The problem at this site was to cover a greasy patch with charges of both signs along its rim. The target, a winged helix-turn-helix transcriptional regulator from Ignisphaera aggregans, presented aliphatic and aromatic side chains beside acidic and basic ones, and the binder was a 66-residue miniprotein. All structures and binding effects described here came from computer predictions of the complex, and none was measured.

Target sequence: MGVGSKRLLKLLSNVGTEFSFNDLLNISGLSSSTLRKYVKELVGMGYIVEKNGRYVISEKAKLVLEGEKLGHKIVSRDAAYLFTDEKGLPLPLVIDSVEKLYIAVRYGFVSSEIVIEHITRGYLTKWLSEVLGAHILAKHISNTKNIEEILKILEEYIGYHVQTTR

Starting binder: MSELYKKKFELIFKFAEEIKKRMDKMSEEEKIELWQYLEKLIDLVRENPEDSLDEIESIIKKILNQ

A model of the two together, with the target as the first chain:
């Protein structure tokens, strides 16, 4: 995605969930031809969807935009999330951020079964939304019981790319 | 987030991938100690984002000698 298209994506936080081409002209200050180029790129990448001559921000864009604000947010240790074992005792893993959540899940410091249980019971998603403020992340996480999908959502949120290629 | 900061986290993630291969044979006490080392590495990156990658690599080498 080019620099101009990325800047336009960030401006979407200022126009609500549905908008027109003219709305984008007004907020961007771009020429009509330049804006058409960037809009085409955002549609092609799945960040916005064209409907009835207007545009709607996608769930993909909402997740990425929230991740730019909160993907590296750190809460105090007193507000951190604690997974519990099968007996209800806290694991000694202080999850103060989405970054540490990702590491704990990705690398097996907490089992997939515990992660799914804490999502299913609403514990992890409640912490994400109410403590971290990550409402879009919590929504996406709650819609799946697949650990690989959860990891992909977390990766996109924190802006991490798997290092198998570089 | 700065480019150097991202590079430091990528190094930590790469290290964690190597350690993951060993975790199935670790006791719970060893896993807790490993988590504490990773936590320390993350905190170091957060507190000193402009520092060189050499310091992170030095800590990783010490952990791998265990």
């Amino acid at each position: 995605m080019g620099v101009g298209s990325k800047r336009l994506l960030k401006l979407l936080s200022n126009v609500g969930t549905e908008f027109s081409f003219n709305d984008l002209l007004n907020i961007s200050g771009l020429s009509s031809s330049t804006l058409r180029k960037y809009v085409k790129e955002l549609v092609g990448m799945g960040y916005i969807v064209e409907k009835n001559g207007r545009y709607v921000i996608s769930e993909k864009a909402k997740l990425v935009l929230e991740g730019e604000k909160l993907g590296h947010k750190i809460v105090s240790r007193d507000a951190a999330y604690l997974f519990t074992d099968e007996k209800g005792l806290p694991l000694p893993l202080v999850i103060d951020s989405v970054e540490k959540l990702y590491i704990a899940v990705r690398y097996g410091f907490v089992s997939s079964e515990i992660v799914i249980e804490h999502i299913t019971r609403g514990y992890l998603t409640k912490w994400l939304s109410e403590v971290l403020g990550a409402h879009i992340l919590a929504k996406h996480i709650s819609n799946t019981k697949n650990i690989e999908e959860i990891l992909k959502i977390l990766e996109e949120y924190i802006g991490y790319h798997v290092q198998t290629t570089r | 987030m700065s480019e150097l900061y991202k590079k430091k986290f990528e190094l930590i993630f790469k290290f964690a991938e190597e350690i993951k291969k060993r975790m199935d044979k670790m006791s719970e006490e060893e896993k807790i100690e490993l988590w504490q080392y990773l936590e320390k590495l993350i905190d170091l990156v957060r507190e000193n984002p402009e520092d060189s990658l050499d310091e992170i690599e030095s800590i990783i080498k010490k952990i791998l000698n265990q």

Residues numbered 72 and above belong to the target, and lower numbers belong to the binder unless stated otherwise. On the binder's first helix, Phe13 rested against Tyr102, Ile103 and Tyr160, while Glu17 and Lys20 met Arg106 and Tyr107. On the second, Trp35 lay among Leu93, Ile95, Lys100, Ile103, Ala104 and Phe109. Ile42 touched Lys100 and Ile103, and Arg46 reached Asp96 and Glu99. Each round began from the parent sequence, the best design up to that point, and was compared with it.

Round 1 combined Phe9 to Arg, Lys20 to Trp and Trp35 to Asp, and the variant ranked far lower. It could not be placed reliably on the target. Phe9 had leaned on Glu99, and Lys20 had hydrogen-bonded to the backbone of Arg106. Putting a small carboxylate in the largely nonpolar pocket of Trp35 was the most obvious chemical mismatch, although its share of the loss was not isolated.

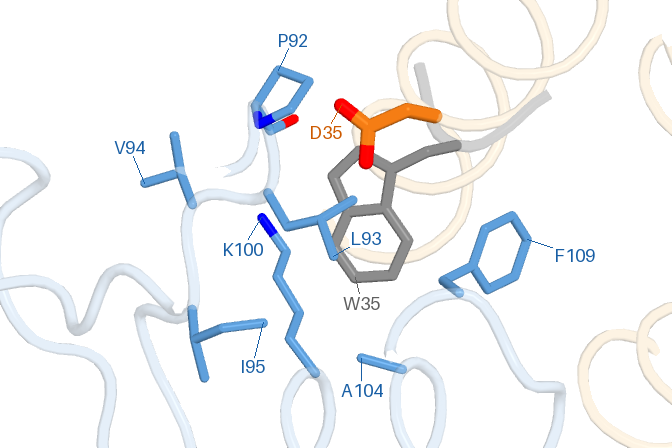
Trp35 to Asp, overlaid on the parent's pose near Leu93, Ile95 and Phe109, with the old side chain gray, the new one orange and target residues blue. The close-ups each come from a single predicted structure, whose polar contacts are dashed; the text counts only contacts that most of the models share.

In round 2, Arg46 to Phe made the modelled interaction weaker. Arginine had formed salt bridges with Asp96 and Glu99 and a hydrogen bond with Ser97. The phenyl ring touched His72, Ile74 and Glu99 but could supply none of those polar bonds, which probably cost more than it gained. The Glu39 salt bridge to Lys100 and the Met1 contact with His72 also disappeared.

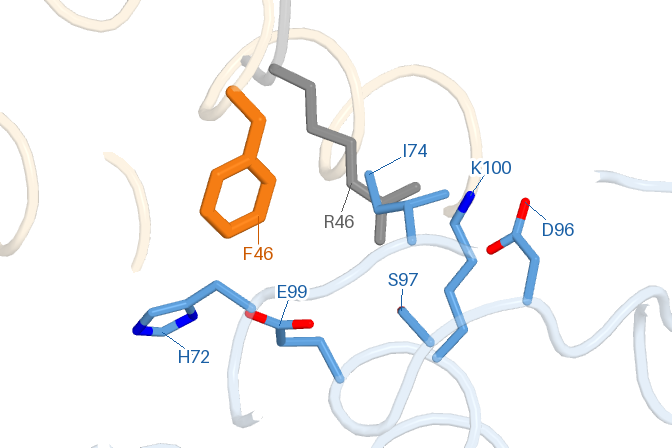
Arg46 to Phe, with His72, Ile74, Asp96, Ser97 and Glu99.

Round 3 paired Met1 to Gln with Arg46 to Trp, and predicted affinity decreased. The indole lay against His72 and Ile74 and hydrogen-bonded to Glu99, but the arginine's salt bridges were gone, and Gln1 let go of His72. A ring with a hydrogen-bond donor was not enough in this combination.

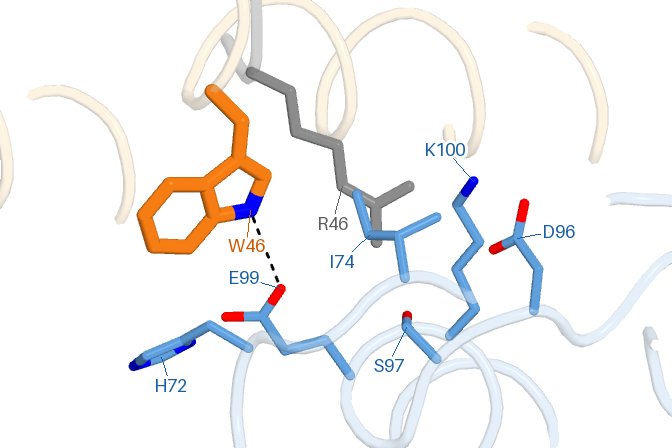
Arg46 to Trp, with His72, Ile74, Asp96 and Glu99.

Phe13 to Ala, Glu17 to Trp and Ile42 to Gln followed in round 4, with a strongly negative predicted effect. No dependable binding arrangement emerged. The substitutions removed the ring that met Tyr102, Ile103 and Tyr160, the salt bridge to Arg106 and a nonpolar contact with Ile103. Any of these losses could have contributed.

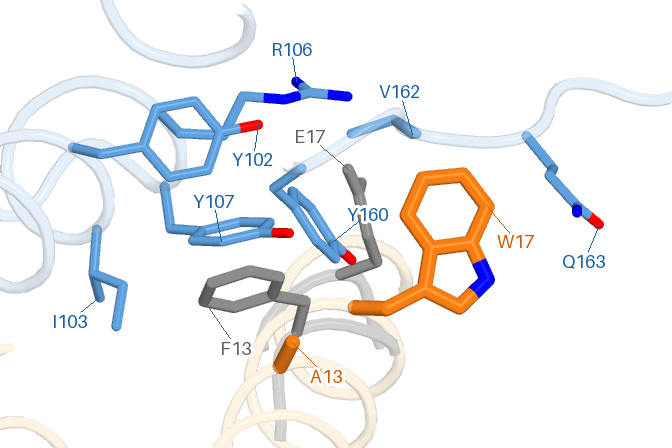
Phe13 to Ala and Glu17 to Trp, with Tyr102, Ile103, Arg106, Tyr107 and Tyr160.

Round 5 changed only Ile42 to Glu, and predicted affinity was much lower. This one substitution left the model without a trustworthy complex. Isoleucine had lain against Ile103 and Lys100, whose side chain is mostly hydrocarbon. A carboxylate there would probably be partly stripped of water and close to the acidic Glu99, a poor trade even with a lysine nearby.

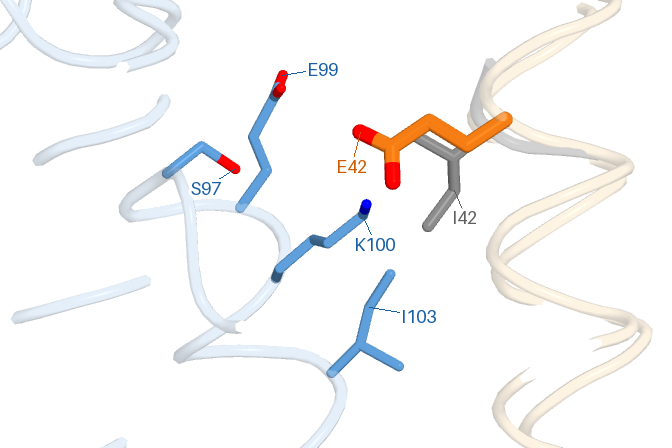
Ile42 to Glu, with Ser97, Glu99, Lys100 and Ile103.

With Glu17 to Val, Glu39 to Trp and Ile42 to Lys in round 6, the design ranked far lower. Its position on the target was uncertain. The two glutamates had paired with Arg106 and Lys100, and the new lysine put a positive charge where isoleucine had touched Lys100. The result fitted a dislike of charge at position 42, without separating that from the lost salt bridges.

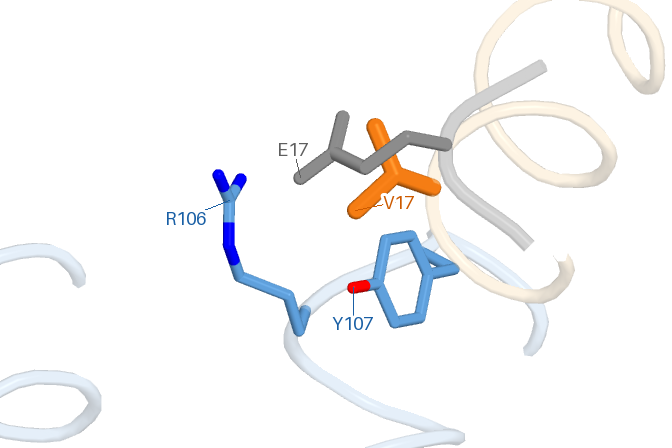
Glu17 to Val, overlaid on the parent's pose beside Arg106 and Tyr107.

Round 7 brought Met1 to Pro and Phe9 to Met, and the modelled interaction became much stronger. Proline kept the contact with His72, while Met9 stayed against Glu99 and also reached Tyr160. A flexible side chain may have fitted between them more easily than a rigid ring, though the proline could also have contributed. Both substitutions entered the parent sequence.

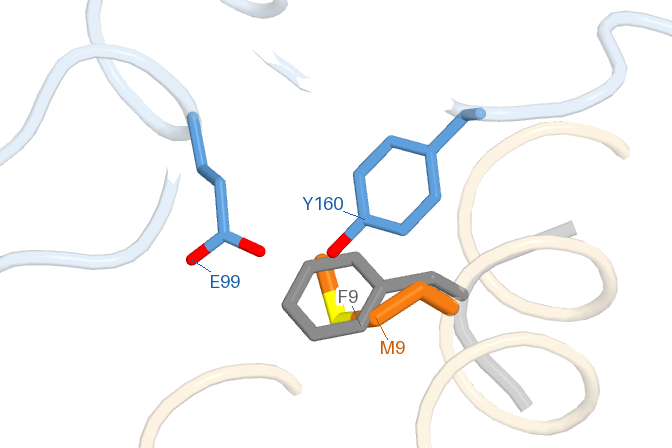
Phe9 to Met, with Glu99 and Tyr160.

In round 8, Lys6 to Gln and Asp43 to Asn left predicted affinity essentially unchanged. Position 6 traded contact with Tyr160 for a hydrogen bond to His72, and Glu10 moved against Tyr160. Asn43 only grazed Lys100, giving up a salt bridge but also removing a negative charge near Asp96. These effects may have cancelled, and neither substitution was kept.

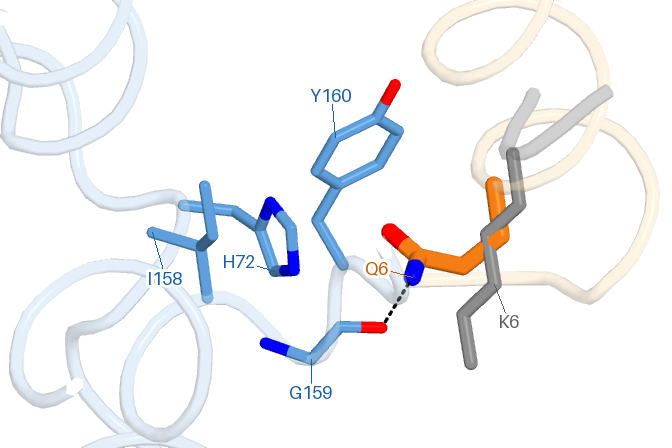
Lys6 to Gln, with His72, Ile158 and Tyr160.

Round 9 tested Arg46 to His alone, and predicted affinity increased. Histidine gave up the salt bridges, but it nestled against His72 and Ile74, hydrogen-bonded to Glu99 and no longer held a full positive charge near Lys100. Tyr5 gained a hydrogen bond to His72, while Phe13 lost its backbone bond to Tyr107. Since phenylalanine and tryptophan had ranked lower, albeit in an earlier parent, the advantage seemed to lie in a ring that was both compact and polar. His46 was carried forward.

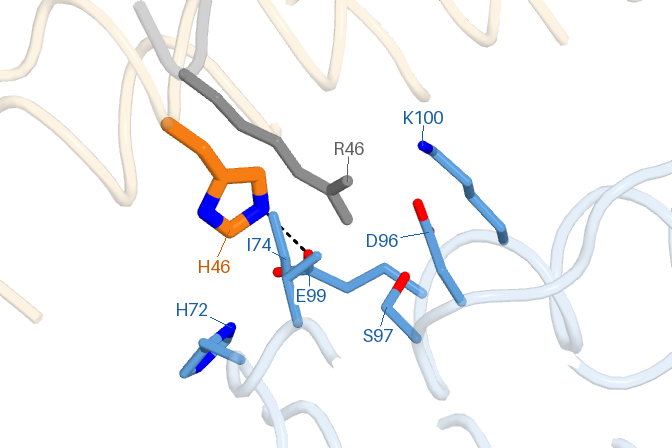
Arg46 to His, with His72, Ile74, Asp96, Glu99 and Lys100.

Leu38 to Ile and His46 to Leu, in round 10, made the modelled interaction much weaker. Leu46 still touched His72 and Ile74 but could not hydrogen-bond to Glu99, consistent with a need for polarity there. Ile38 kept Phe109 and added Ile103, so no lost contact counted against it, although branching close to the backbone may have suited the helix less well.

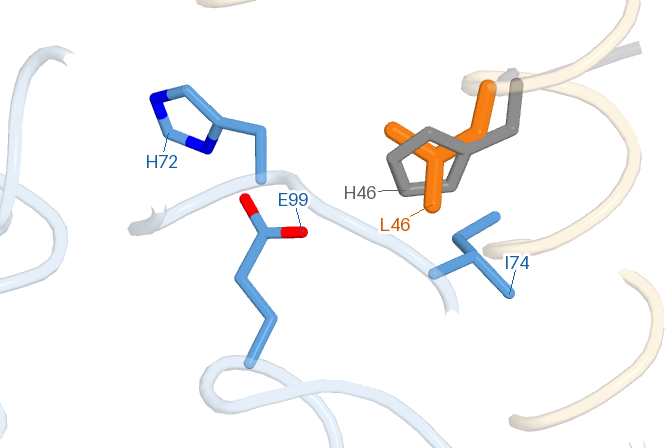
His46 to Leu, with His72, Ile74 and Glu99.

Round 11 introduced Leu38 to Trp and Ile42 to Glu, and predicted affinity fell sharply. Glu42 formed a salt bridge with Lys100 and a hydrogen bond with Ser97, but it lost Ile103 and sat near the like charges of Asp96 and Glu99. The bulky Trp38 left Phe109 for Ile103, which Trp35 no longer touched. As round 5 had suggested, the neighbouring lysine did not appear to make position 42 a good home for an acid.

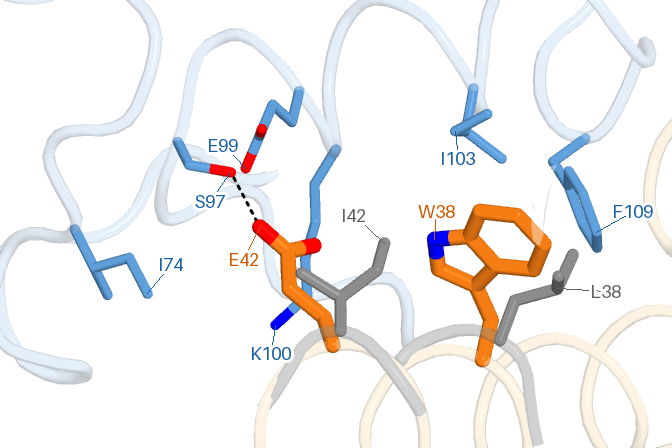
Ile42 to Glu and Leu38 to Trp, with Ser97, Glu99, Lys100, Ile103 and Phe109.

In round 12, Glu17 to Lys together with Ile42 to Leu ranked far lower. Lys17 stayed against Tyr107 but lost the hydrogen bond to it and the salt bridge to Arg106. Leu42 touched the same residues as isoleucine had, yet Tyr5, Met9 and Leu34 lost contacts with His72, Glu99 and Phe109, respectively. Such scattered losses suggested that the whole binder had shifted, through either the charge reversal or the altered shape at position 42.

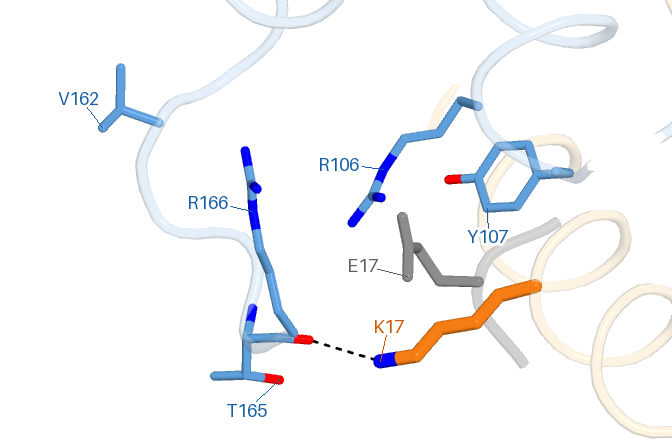
Glu17 to Lys, with Arg106 and Tyr107.

Round 13 combined Lys6 to Arg, Leu34 to Ala and Ile42 to Val, and the predicted effect was positive. Position 6 had no lasting hold on the target before or after. Ala34 still reached Phe109, and Val42 kept Lys100 while releasing Ile103. Phe13 and Lys20 regained hydrogen bonds involving the backbone, to Tyr107 and Arg106 respectively, and Met23 met Gly108, although Glu17 lost its bond to Tyr107. Smaller side chains on the second helix may have let the first settle more closely. All three substitutions joined the parent sequence, with the credit undivided.

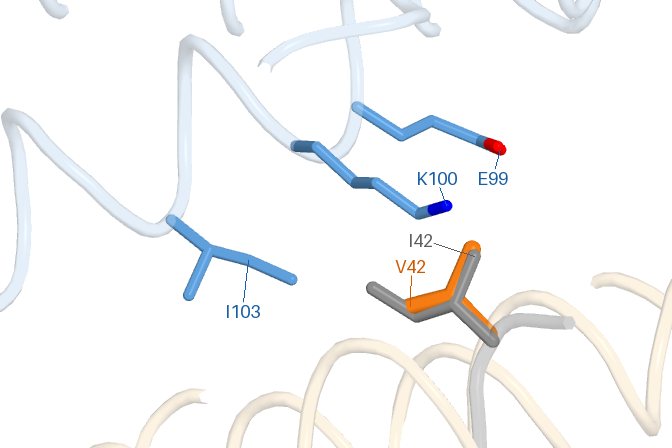
Ile42 to Val, with Glu99, Lys100 and Ile103.

Pro1 to Asn and Glu17 to Asn made little difference to predicted affinity in round 14. Asn1 came away from His72, and Asn17 kept Tyr107 without the salt bridge to Arg106. Neither lost contact seemed essential in this background, and the parent sequence stood.

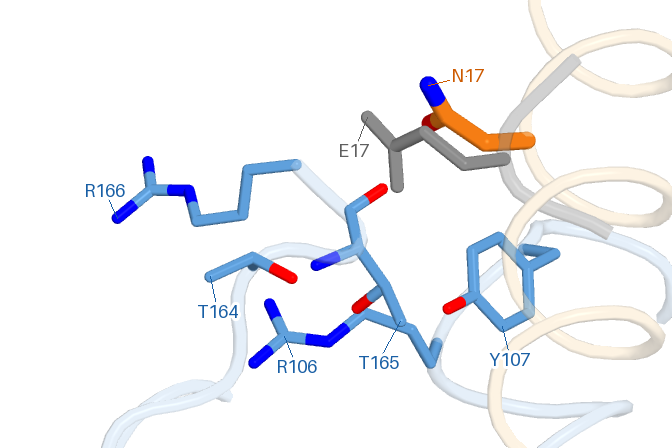
Glu17 to Asn, with Arg106 and Tyr107.

Round 15 made Pro1 to Met, Leu4 to Ile and Lys20 to Gln, and the variant ranked about level. Met1 touched His72 and Tyr160, while position 4 remained off the target. Gln20 stayed on Tyr107, losing the hydrogen bond to the Arg106 backbone along with the repulsion from its side chain, a plausibly even exchange. None was retained.

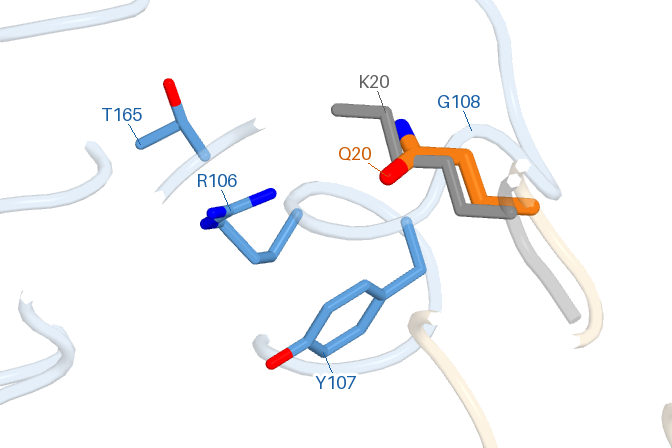
Lys20 to Gln, with Arg106, Tyr107 and Gly108.

For Tyr5 to His, Glu17 to Arg and Asp43 to Glu in round 16, the predicted effect was roughly neutral, so the parent sequence was kept. His5 preserved a hydrogen bond to Glu99 but lost His72, and Glu43 had the same charged neighbours as aspartate. Arg17 lay against Tyr107 with no salt bridge. A positive charge was thus tolerated at position 17, which cast doubt on charge reversal as the sole explanation for round 12.

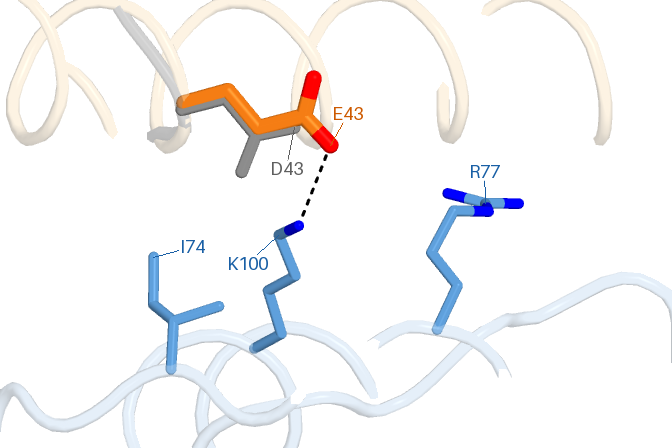
Asp43 to Glu, with Ile74, Arg77 and Lys100.

Round 17, with Glu17 to Tyr and Lys20 to Tyr, left the modelled interaction about as strong as before. Both rings leaned on Tyr107, while the polar bonds to Arg106 and the Phe13 backbone bond to Tyr107 vanished. This edge of the site apparently accepted aromatic contact in place of polar pairing, but without gain, and the pair was not adopted.

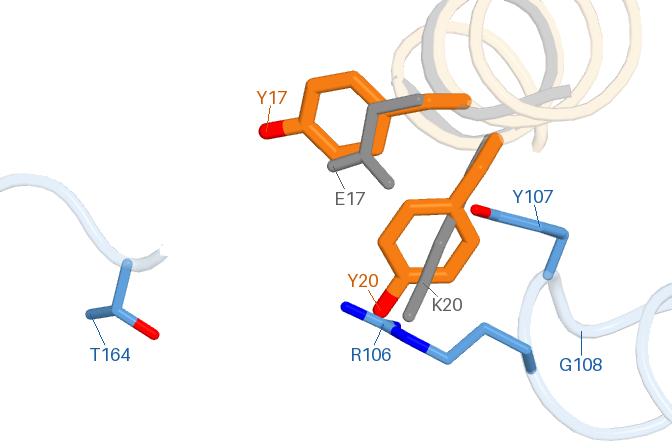
Lys20 to Tyr and Glu17 to Tyr, with Arg106, Tyr107 and Gly108.

In round 18, Ala16 to Tyr, Ile19 to Val and Lys20 to Arg gave a much lower predicted affinity. Tyr16 reached Phe109 as well as Tyr107, but Val19 and Leu38 lost Phe109, Trp35 lost Ile103 and Met23 lost Gly108. Arg20 remained near the positive Arg106 without the backbone hydrogen bond. Because position 20 had tolerated other changes, crowding by Tyr16 or the shortening at position 19 seemed the likelier cause.

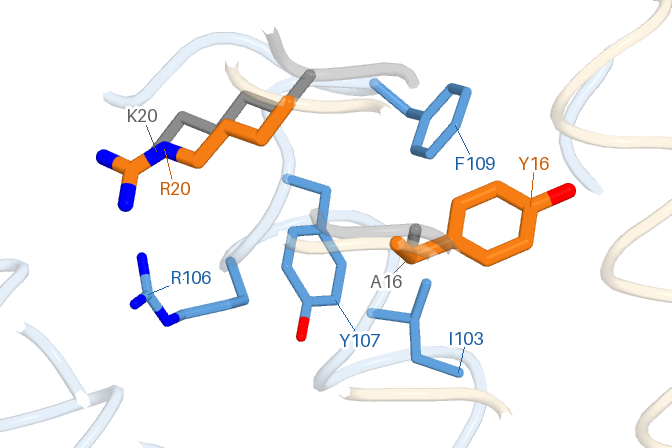
Lys20 to Arg and Ala16 to Tyr, with Ile103, Arg106, Tyr107 and Phe109.

The best design overall was the one from round 13, which carried Met1 to Pro, Lys6 to Arg, Phe9 to Met, Leu34 to Ala, Ile42 to Val and Arg46 to His. It ranked far higher than the starting binder, and its interface was predicted with confidence.

Final binder: PSELYRKKMELIFKFAEEIKKRMDKMSEEEKIEAWQYLEKLVDLVHENPEDSLDEIESIIKKILNQ

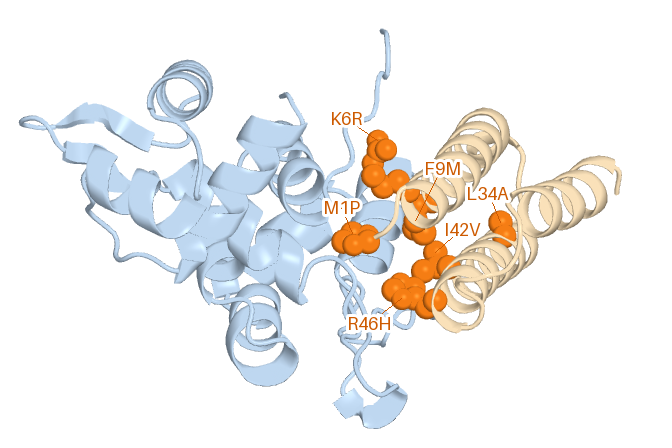
The whole final complex, with the target pale blue, the binder pale orange and side chains that differ from the start as orange spheres.

The predictions favored a nonpolar centre, with Phe13 against Tyr102, Ile103, Tyr107 and Tyr160, and Trp35 in the pocket running from Leu93 to Phe109. Around them they favored modest side chains: methionine at 9, alanine at 16 and 34, and Ile19 and Leu38 on Phe109. Those preferences all rested on combined substitutions. Single substitutions gave firmer support to a compact polar ring at 46, able to hydrogen-bond to Glu99, and to avoiding an acid at 42, where the small, nonpolar valine or isoleucine served. Positions 17 and 20 accepted varied side chains that kept contact with Tyr107, and the salt bridges from 17 and 43 appeared dispensable. The designs that ranked lower warned against charge at 35 or 42, added bulk at 16 or 38, shrinking Phe13, and large or purely hydrophobic side chains at 46.